An antibody binding this site must satisfy two kinds of chemistry at once: exposed leucine, methionine and tryptophan side chains that favor burial, and neighboring acidic and basic groups that need water or a polar partner. The site spans helices and loops of a helix-turn-helix domain-containing protein from Mycobacterium, and the binder is an antibody Fv. All structures and changes in binding described here are computed predictions, not measurements.

Target sequence: MPEVTYVTTSQIASLARVDSSAVRTWVKKKKLKPAITTPGGHYRFEATDVASLLSMDISDVEAAASVDAAS

Starting Fv: VH: EVQLVESGGGLVQPGGSLRLSCAASGFTSDDYIDHWVRQAPGKGLEWVAYIFSFLGLTSYADSVKGRFTISADTSKNTAYLQMNSLRAEDTAVYYCARYQPGGFSSGSPYGYYWGQGTLVTVSS VL: DIQMTQSPSSLSASVGDRVTITCRASQSSYINVAWYQQKPGKAPKLLIYSNTNLQSGVPSRFSGSRSGTDFTLTISSLQPEDFATYYCQQSSVGFQQTFGQGTKVEIK

In silico complex, binder last:
């Protein structure tokens, strides 16, 4: 079964070149929906949703989730 | 059927201003990105700016930063390009284009849609 | 900024030939590429979006592919109506949206 790749708020902020507060505002205004909210209140988003929203190749989004910030 | 129509082009002297409009119709979602792309006579395509109103994001080419402002009135389904401090090198046909993600919508076709263009001539 | 270097700048080919046009991106990540056809006096027409997806109504002889930073448009069997200039465009949110310089395809 395929594994779902998740990305964090900070990874989305890095991908879109915005501050993390902008990503949290998108969530608050229901323009981006987290798949998971951890007990500490941290969001996890499906990479497919993020790739679609930001017009990015899914492989680039998945790479960011795996390596974090290397680019 | 979807349609983009540009308007507002014309002849203007250097240092002048123009406002271009891009009226969209037939689109059913709000998560689109509107672009302005220009083409000088006999030259290639040059991206000018985009507005992603859904996320509140804009971006500009370095050649127009500080002089051009992209905006949108989503209630009128219209994007605008305010062009100030115009120069001869801004002479071009200006196209608007809309990216519509195909995986999101019911009703709207995916892909990029282009208007017919509007000519801006900056000449003394 | 992501720069797109398109090659060749022009080519001549015969009807039926396989034609390949390449764009190279200046970085390896965050790249989503579209391909356009433009005929004189007309707006560009989308052929390929998201690197490999054929736009509705575009003939299947057109295809797109990606290998690393190299993005390729292929016309498998050139037709007389394919005489045009072709452009690639990088389109990821958060980056400036850049076009390649164009490739003029002339029919022999």
């Amino acid at each position: 079964m395929p594994e779902v790749t998740y990305v964090t708020t900070s990874q989305i902020a890095s991908l879109a070149r915005v501050d993390s507060s902008a990503v949290r505002t998108w969530v608050k205004k229901k323009k981006l929906k987290p798949a998971i909210t951890t007990p500490g209140g941290h969001y996890r988003f499906e990479a497919t949703d993020v790739a679609s929203l930001l017009s990015m190749d899914i492989s680039d989004v998945e790479a960011a989730a795996s390596v974090d910030a290397a680019s | 059927e979807v349609q983009l129509v540009e308007s507002g082009g014309g002849l203007v002297q250097p240092g002048g201003s123009l406002r271009l409009s891009c009226a969209a119709s037939g689109f059913t979602s709000d998560d689109y990105i509107d672009h302005w792309v220009r083409q000088a006579p006999g030259k290639g395509l040059e991206w000018v700016a985009y507005i992603f109103s859904f996320l509140g994001l804009t971006s500009y080419a370095d050649s127009v930063k500080g002089r051009f402002t992209i905006s949108a009135d989503t209630s009128k389904n219209t994007a605008y390009l305010q062009m100030n401090s115009l120069r001869a090198e801004d002479t071009a046909v200006y196209y608007c284009a809309r990216y519509q993600p195909g995986g999101f919508s019911s009703g709207s076709p995916y892909g990029y849609y282009w208007g017919q263009g509007t000519l801006v001539t900056v000449s003394s | 900024d992501i720069q797109m270097t398109q090659s060749p700048s022009s080519l001549s080919a015969s009807v039926g030939d396989r034609v390949t046009i390449t764009c190279r991106a200046s970085q390896s990540s965050y790249i989503n590429v579209a391909w356009y056809q433009q005929k004189p006096g007309k707006a560009p027409k989308l052929l390929i979006y998201s690197n490999t997806n054929l736009q509705s109504g575009v003939p299947s002889r057109f295809s797109g592919s990606r290998s690393g930073t190299d993005f390729t448009l292929t016309i498998s069997s050139l037709q007389p109506e394919d005489f045009a200039t072709y452009y690639c465009q990088q389109s990821s949110v958060g980056f400036q949206q850049t076009f390649g310089q164009g490739t003029k395809v002339e029919i022999k």

Residues are numbered sequentially along each chain, not by an antibody numbering scheme. In the starting model, heavy-chain Phe54, Leu55 and Leu57 of CDR-H2 cover a patch formed by target Trp26, Lys31 and Leu53. The light chain follows the target from Leu54 to Asp60 and also reaches target Leu15 and Arg17. Each variant is made from, and compared with, the baseline, meaning the best design up to that point.

The heavy-chain F54Y/P109N variant's predicted grip on the target is no tighter or looser than before. Tyr54 packs against target Lys31 and Leu53 as phenylalanine does, although the hydrogen bond to Lys31 now runs from its side chain to the target backbone. Position 109 in CDR-H3 has no lasting contact in either form. The added hydroxyl appears to be tolerated, and the baseline stands.

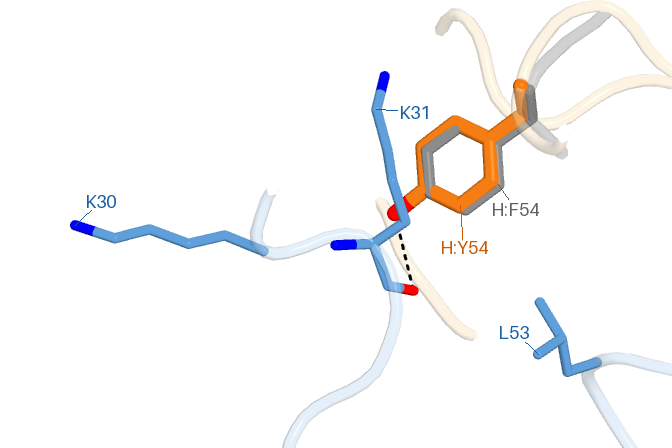
Heavy-chain F54Y beside target Lys30, Lys31 and Leu53, with the old side chain gray, the new one orange and target residues blue. Dashes in these pictures mark polar contacts in a single prediction; some don't hold up in repeat predictions, and the text doesn't count them.

In the modelled complex, the heavy-chain F52L/L55K variant binds far less favorably than the baseline. No reliable binding arrangement emerges. Phe52 only grazes target Leu53 in the baseline, whereas Leu55 packs on target Trp26 and Leu53. A charge on this nonpolar patch, near target lysines, is a plausible cause, though the two mutations are not separated.

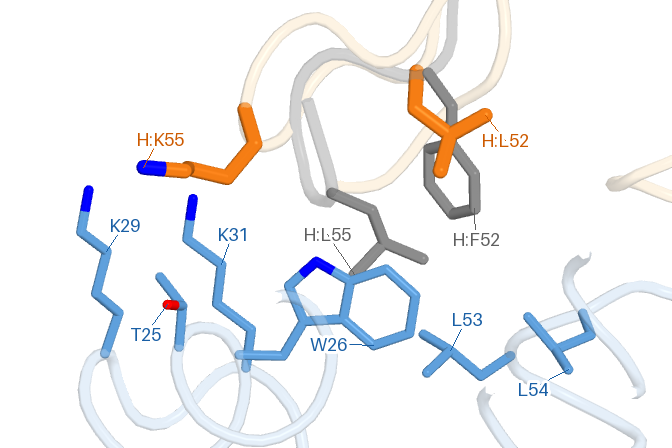
Heavy-chain F52L/L55K laid onto the baseline pose, with target Trp26, Lys29, Lys31 and Leu53.

With heavy-chain G56D and light-chain S91R in place, predicted binding is stronger than for the baseline. Gly56 has no persistent contact, but Asp56 forms a salt bridge with target Lys29, adding a complementary charge beside the CDR-H2 patch. Position 91 in CDR-L3 merely brushes target Ser55 before and after, and light-chain Arg66 loses its salt bridge to target Asp57. The new ion pair is the likelier source of the gain, but neither mutation is tested alone. Both enter the baseline.

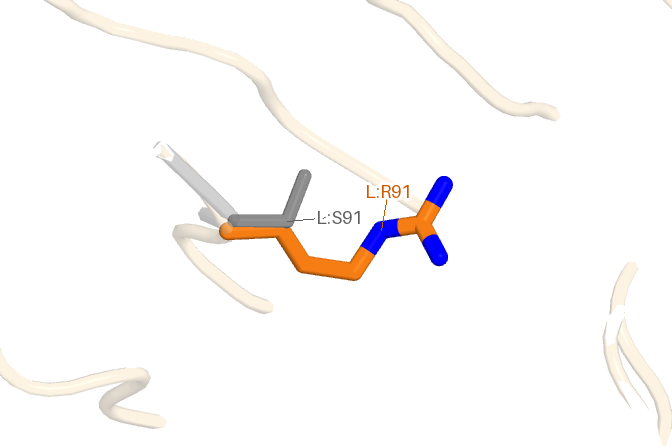
Light-chain S91R, with no target residue close enough to be drawn.

Heavy-chain F54Y with light-chain F95D is predicted to make the Fv bind worse, and the complex cannot be placed with confidence. In the baseline, Phe95 of CDR-L3 packs against target Arg17. Aspartate might seem a natural partner for arginine, but it gives up that nonpolar surface. Since Tyr54 is tolerated earlier, suspicion falls mainly on Asp95.

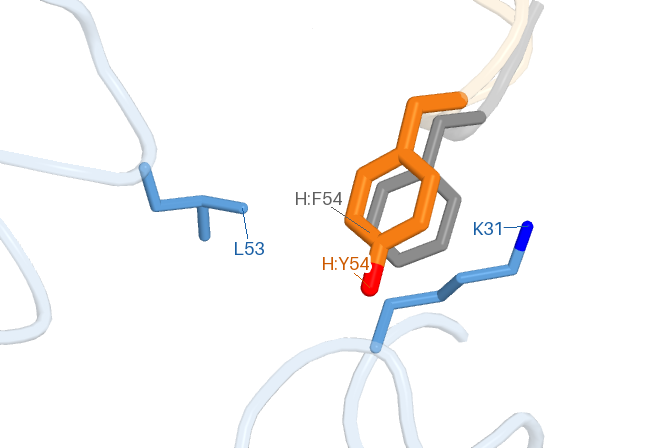
Heavy-chain F54Y with target Lys31 and Leu53.

Heavy-chain F54M/L55F is likely detrimental to binding, according to the prediction. Met54 still packs on target Lys31 but loses the hydrogen bond to it and the contact with target Leu53. Phe55 keeps the leucine's contacts and adds target Lys31, while heavy-chain Phe52 settles onto target Leu53. This redistributed packing apparently does not replace an aromatic ring at 54 paired with leucine at 55.

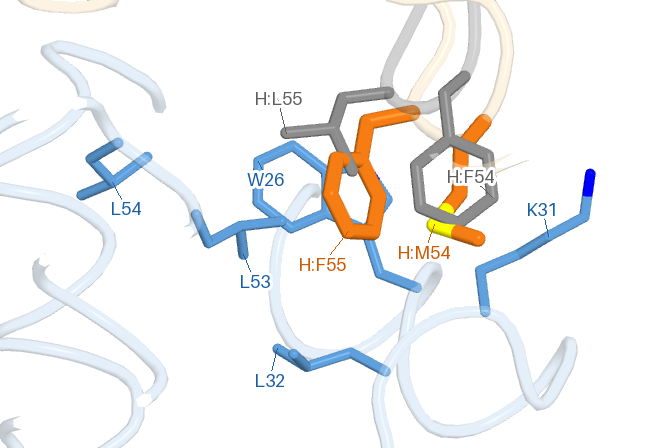
Heavy-chain F54M/L55F among target Trp26, Lys31, Leu32, Leu53 and Leu54.

Predicted affinity falls sharply for the variant carrying heavy-chain L57G and light-chain F95L. Glycine removes the side chain that rests on target Trp26, and leucine replaces the ring against target Arg17. With no dependable model of the complex, the cost cannot be divided between them, although uncovering the tryptophan is a reasonable suspect.

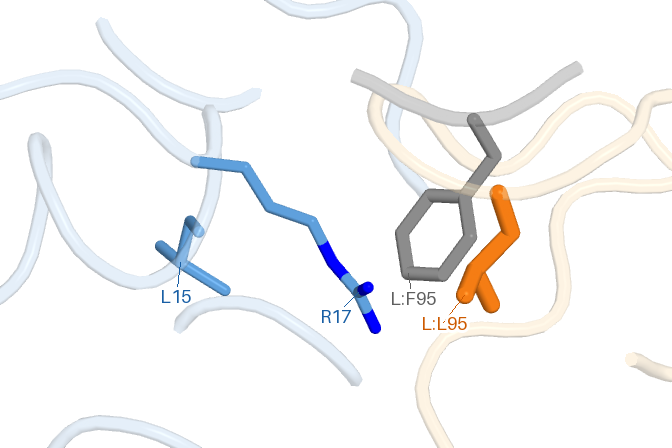
Light-chain F95L near target Leu15 and Arg17.

The heavy-chain S53K/L55R variant's computed grip is much looser than the baseline's. Again, no convincing pose is found. Ser53 has no stable contact to lose, but Leu55 gives up its place on target Trp26 and Leu53 to a charged residue. Two added cations near target Lys29 and Lys31 may also be repelled.

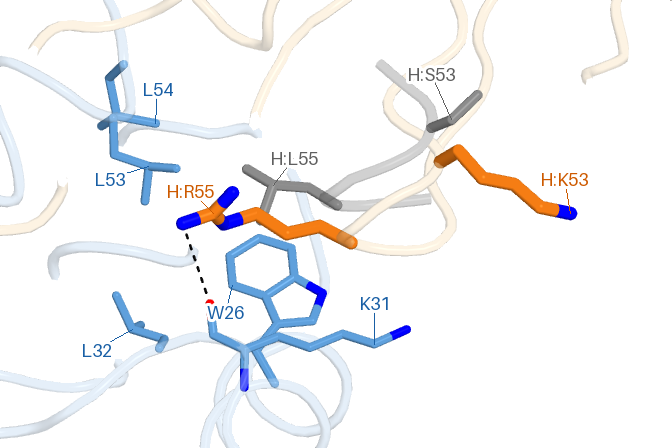
Heavy-chain S53K/L55R with target Trp26, Lys31, Leu53 and Leu54.

In the model, the variant with heavy-chain L55P and light-chain Y30W binds far less favorably than the baseline. Its position on the target is unresolved. Leu55 hydrogen-bonds to target Trp26 through its backbone, which proline would constrain and deprive of an amide hydrogen. Tyr30 of CDR-L1 lies against target Leu15, Met56 and Asp60, where tryptophan may be too bulky. Either mutation could be responsible.

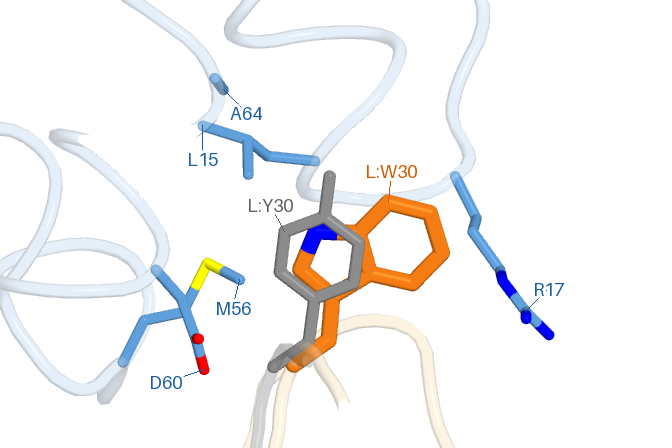
Light-chain Y30W with target Leu15, Arg17, Met56 and Asp60.

With light-chain Y30D/S92Y in place, binding is predicted to be weaker. Asp30 loses all of the tyrosine's packing and its backbone hydrogen bond to target Asp60, and only skims target Ala63. A short acid is probably ill suited to a partly nonpolar, partly acidic surface. Tyr92 packs on target Met56 as serine does, but neighboring light-chain Val93 loses its backbone pairing with target Leu54. New packing by heavy-chain Phe52 and Pro101 does not compensate.

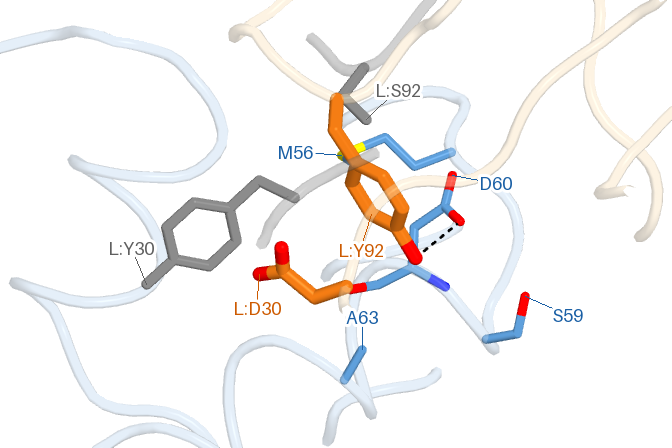
Light-chain Y30D/S92Y with target Met56, Ser59, Asp60 and Ala63, the baseline binder laid onto the variant's pose.

Heavy-chain F54Y/Y99K leaves the Fv's predicted binding essentially unchanged. Lys99 in CDR-H3 reproduces both the hydrogen bond and the packing that tyrosine makes with target Ser55, suggesting that a long side chain with a polar tip suffices. Tyr54 keeps its packing without the hydrogen bond to target Lys31, and light-chain Tyr30 stops packing on target Asp60. The baseline is retained.

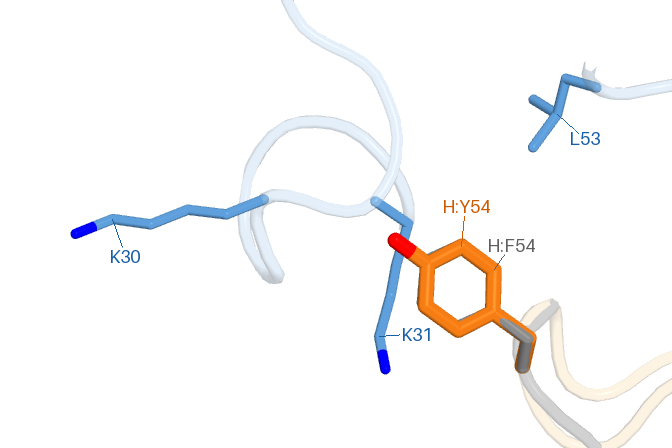
Heavy-chain F54Y, from the F54Y/Y99K variant, with target Lys30, Lys31 and Leu53.

Heavy-chain F54Y with light-chain S29F is expected to be neutral for binding. Position 29 in CDR-L1 makes only glancing contact with target Asp60 as either residue, so the new ring seems to find little to bury. Tyr54 and light-chain Tyr30 change as in the preceding variant, and neither mutation is kept.

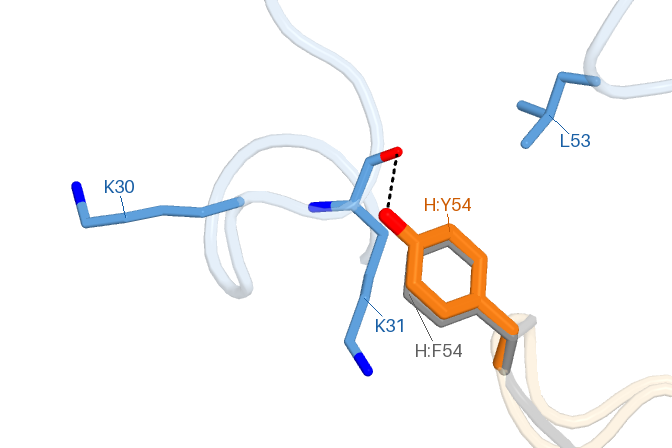
Heavy-chain F54Y, from the variant with light-chain S29F, beside target Lys30, Lys31 and Leu53.

Predicted affinity rises substantially for the light-chain I31R/F95I variant. Ile31 of CDR-L1 engages target Asp60 only through its backbone. Arg31 keeps that bond and adds a salt bridge to Asp60 and a hydrogen bond to target Ser59, as suits a long cation facing an acidic, polar helix. Ile95 preserves the packing on target Arg17. Light-chain Tyr30 trades its packing on target Leu15 and Asp60 for a hydrogen bond to the Leu15 backbone. Light-chain Arg66 regains target Asp57, while light-chain Asp1 loses a salt bridge to target Arg17. The contacts point to Arg31, though Ile95 may contribute, and both join the baseline.

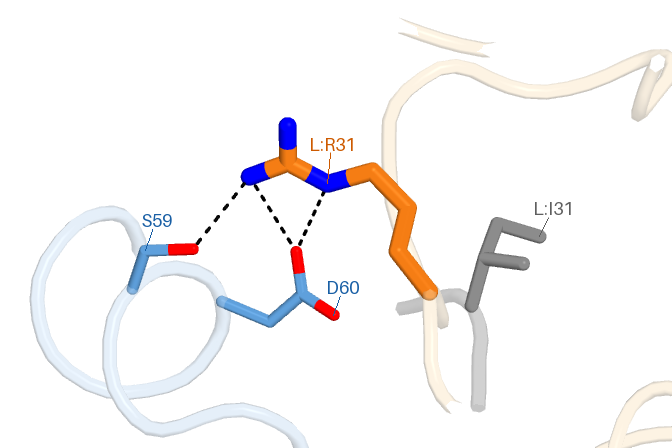
Light-chain I31R with target Ser59 and Asp60.

The modelled grip of the variant with heavy-chain S106P and light-chain N32S is much looser than before. Position 106 makes no sustained contact either way. Asn32 hydrogen-bonds to the backbone of target Ser55, whereas the shorter serine only packs on target Met56. Light-chain Tyr30 also loses both hydrogen bonds, and light-chain Arg31 loses target Ser59. Asn32 may therefore hold CDR-L1 in register, although an indirect effect of the proline remains possible.

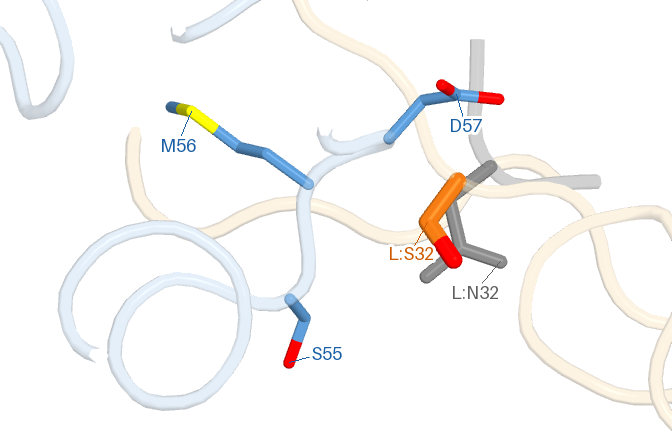
Light-chain N32S with target Ser55, Met56 and Asp57.

In the computed complex, the variant with heavy-chain S108T and light-chain V93L binds far less favorably than the baseline. Position 108 forms no steady contact as either residue. Leu93 still packs on target Leu54, but the valine's backbone-to-backbone hydrogen bond is gone. The pose shifts, and light-chain Tyr30 loses its hold on target Leu15, Met56 and Asp60. The longer side chain plausibly prevents the two backbones from approaching closely.

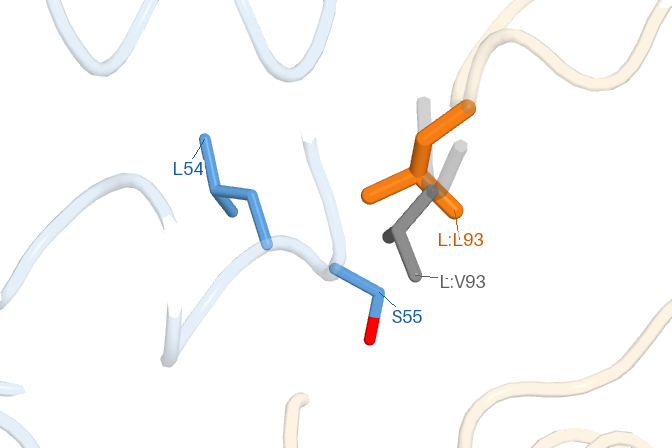
Light-chain V93L with target Leu54 and Ser55.

With heavy-chain F104G/P109N in place, predicted binding is much weaker than for the baseline. Neither CDR-H3 position contacts the target consistently in the baseline or the variant, so direct contacts do not explain the result. Light-chain Tyr30 and Arg31 lose their hydrogen bonds to target Leu15 and Ser59, respectively, perhaps because a more flexible CDR-H3 supports the light chain less well.

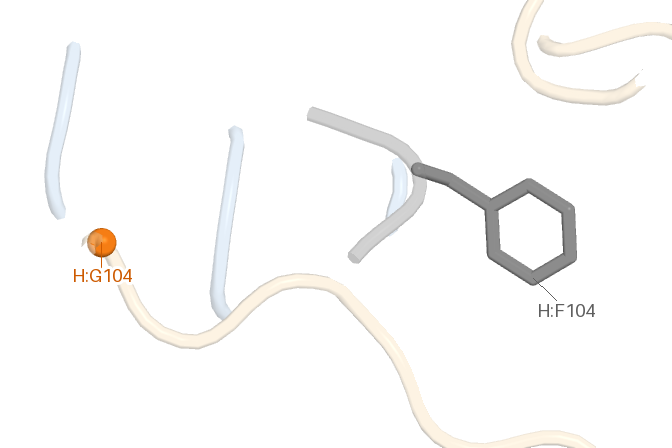
Heavy-chain F104G with the baseline binder laid onto the variant's pose and no target residue close enough to be drawn.

Heavy-chain F54Y with light-chain Y30L makes the Fv bind worse in the prediction. Tyr54 keeps its packing but not its hydrogen bond. Leu30 still packs on target Met56, yet it has no hydroxyl for the target Leu15 backbone and also loses the bond to target Asp60. Light-chain Arg31 releases target Ser59. Nonpolar contact alone seems insufficient at position 30, and a new salt bridge from light-chain Arg66 to target Asp60 does not offset the loss.

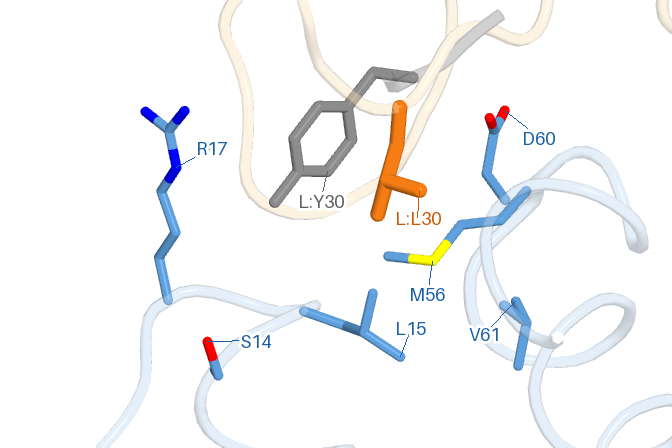
Light-chain Y30L with target Leu15, Arg17, Met56 and Asp60.

Heavy-chain F54Y with light-chain R31I is predicted to be strongly detrimental to binding. Ile31 retains only the backbone bond to target Asp60, giving up the salt bridge and the bond to target Ser59. Light-chain Tyr30 reverts from hydrogen-bonding target Leu15 to packing on it, and Tyr54 keeps target Lys31 but loses target Leu53. Because Ile95 is still present and F54Y appears in several neutral variants, this reversal supports Arg31 as the main source of the I31R/F95I gain.

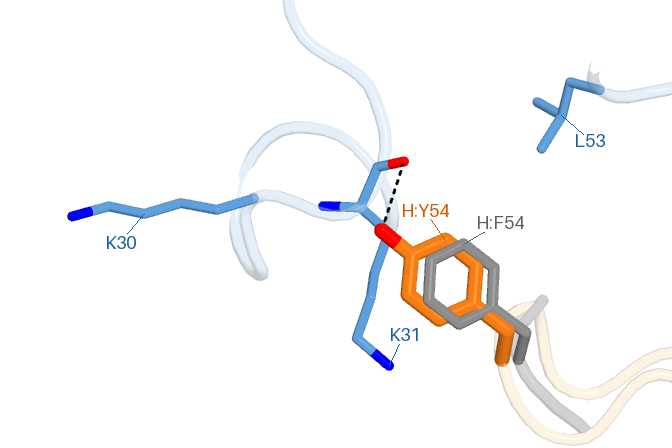
Heavy-chain F54Y, from the variant with light-chain R31I, beside target Lys30, Lys31 and Leu53.

The best design overall carries heavy-chain G56D and light-chain I31R/S91R/F95I. It is predicted to bind far better than the starting Fv, with moderate confidence in the modelled interface.

Final Fv: VH: EVQLVESGGGLVQPGGSLRLSCAASGFTSDDYIDHWVRQAPGKGLEWVAYIFSFLDLTSYADSVKGRFTISADTSKNTAYLQMNSLRAEDTAVYYCARYQPGGFSSGSPYGYYWGQGTLVTVSS VL: DIQMTQSPSSLSASVGDRVTITCRASQSSYRNVAWYQQKPGKAPKLLIYSNTNLQSGVPSRFSGSRSGTDFTLTISSLQPEDFATYYCQQRSVGIQQTFGQGTKVEIK

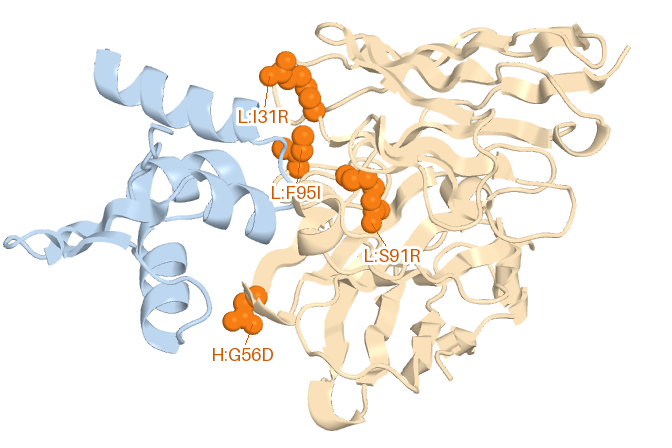
The final complex, with the target pale blue, the binder pale orange and side chains that differ from the start shown as orange spheres.

The predictions favor a binder that covers the target's nonpolar patch and meets its acidic stretch with well-placed polar groups. Over target Trp26, Lys31 and Leu53, they favor phenylalanine or tyrosine at heavy-chain 54 and leucine at 55 and 57. Aspartate at heavy-chain 56 can reach target Lys29, although that salt bridge is not among the final model's principal contacts. In the light chain, the best-supported preference is arginine at 31, facing target Ser59 and Asp60. It is flanked by Tyr30, whose ring and hydroxyl serve target Met56 and Leu15, and by Asn32, which reaches the target Ser55 backbone. Light-chain Arg66 pairs with target Asp57, compact Val93 allows backbone pairing with target Leu54, and isoleucine or phenylalanine at 95 packs on target Arg17.

Because mutations are tested in pairs, what to avoid is partly inferred. The predictions disfavor positive charge or proline at heavy-chain 55, glycine at heavy-chain 57 or 104, and, in the light chain, replacing Tyr30, shortening Asn32, enlarging Val93 or placing an acid at 95.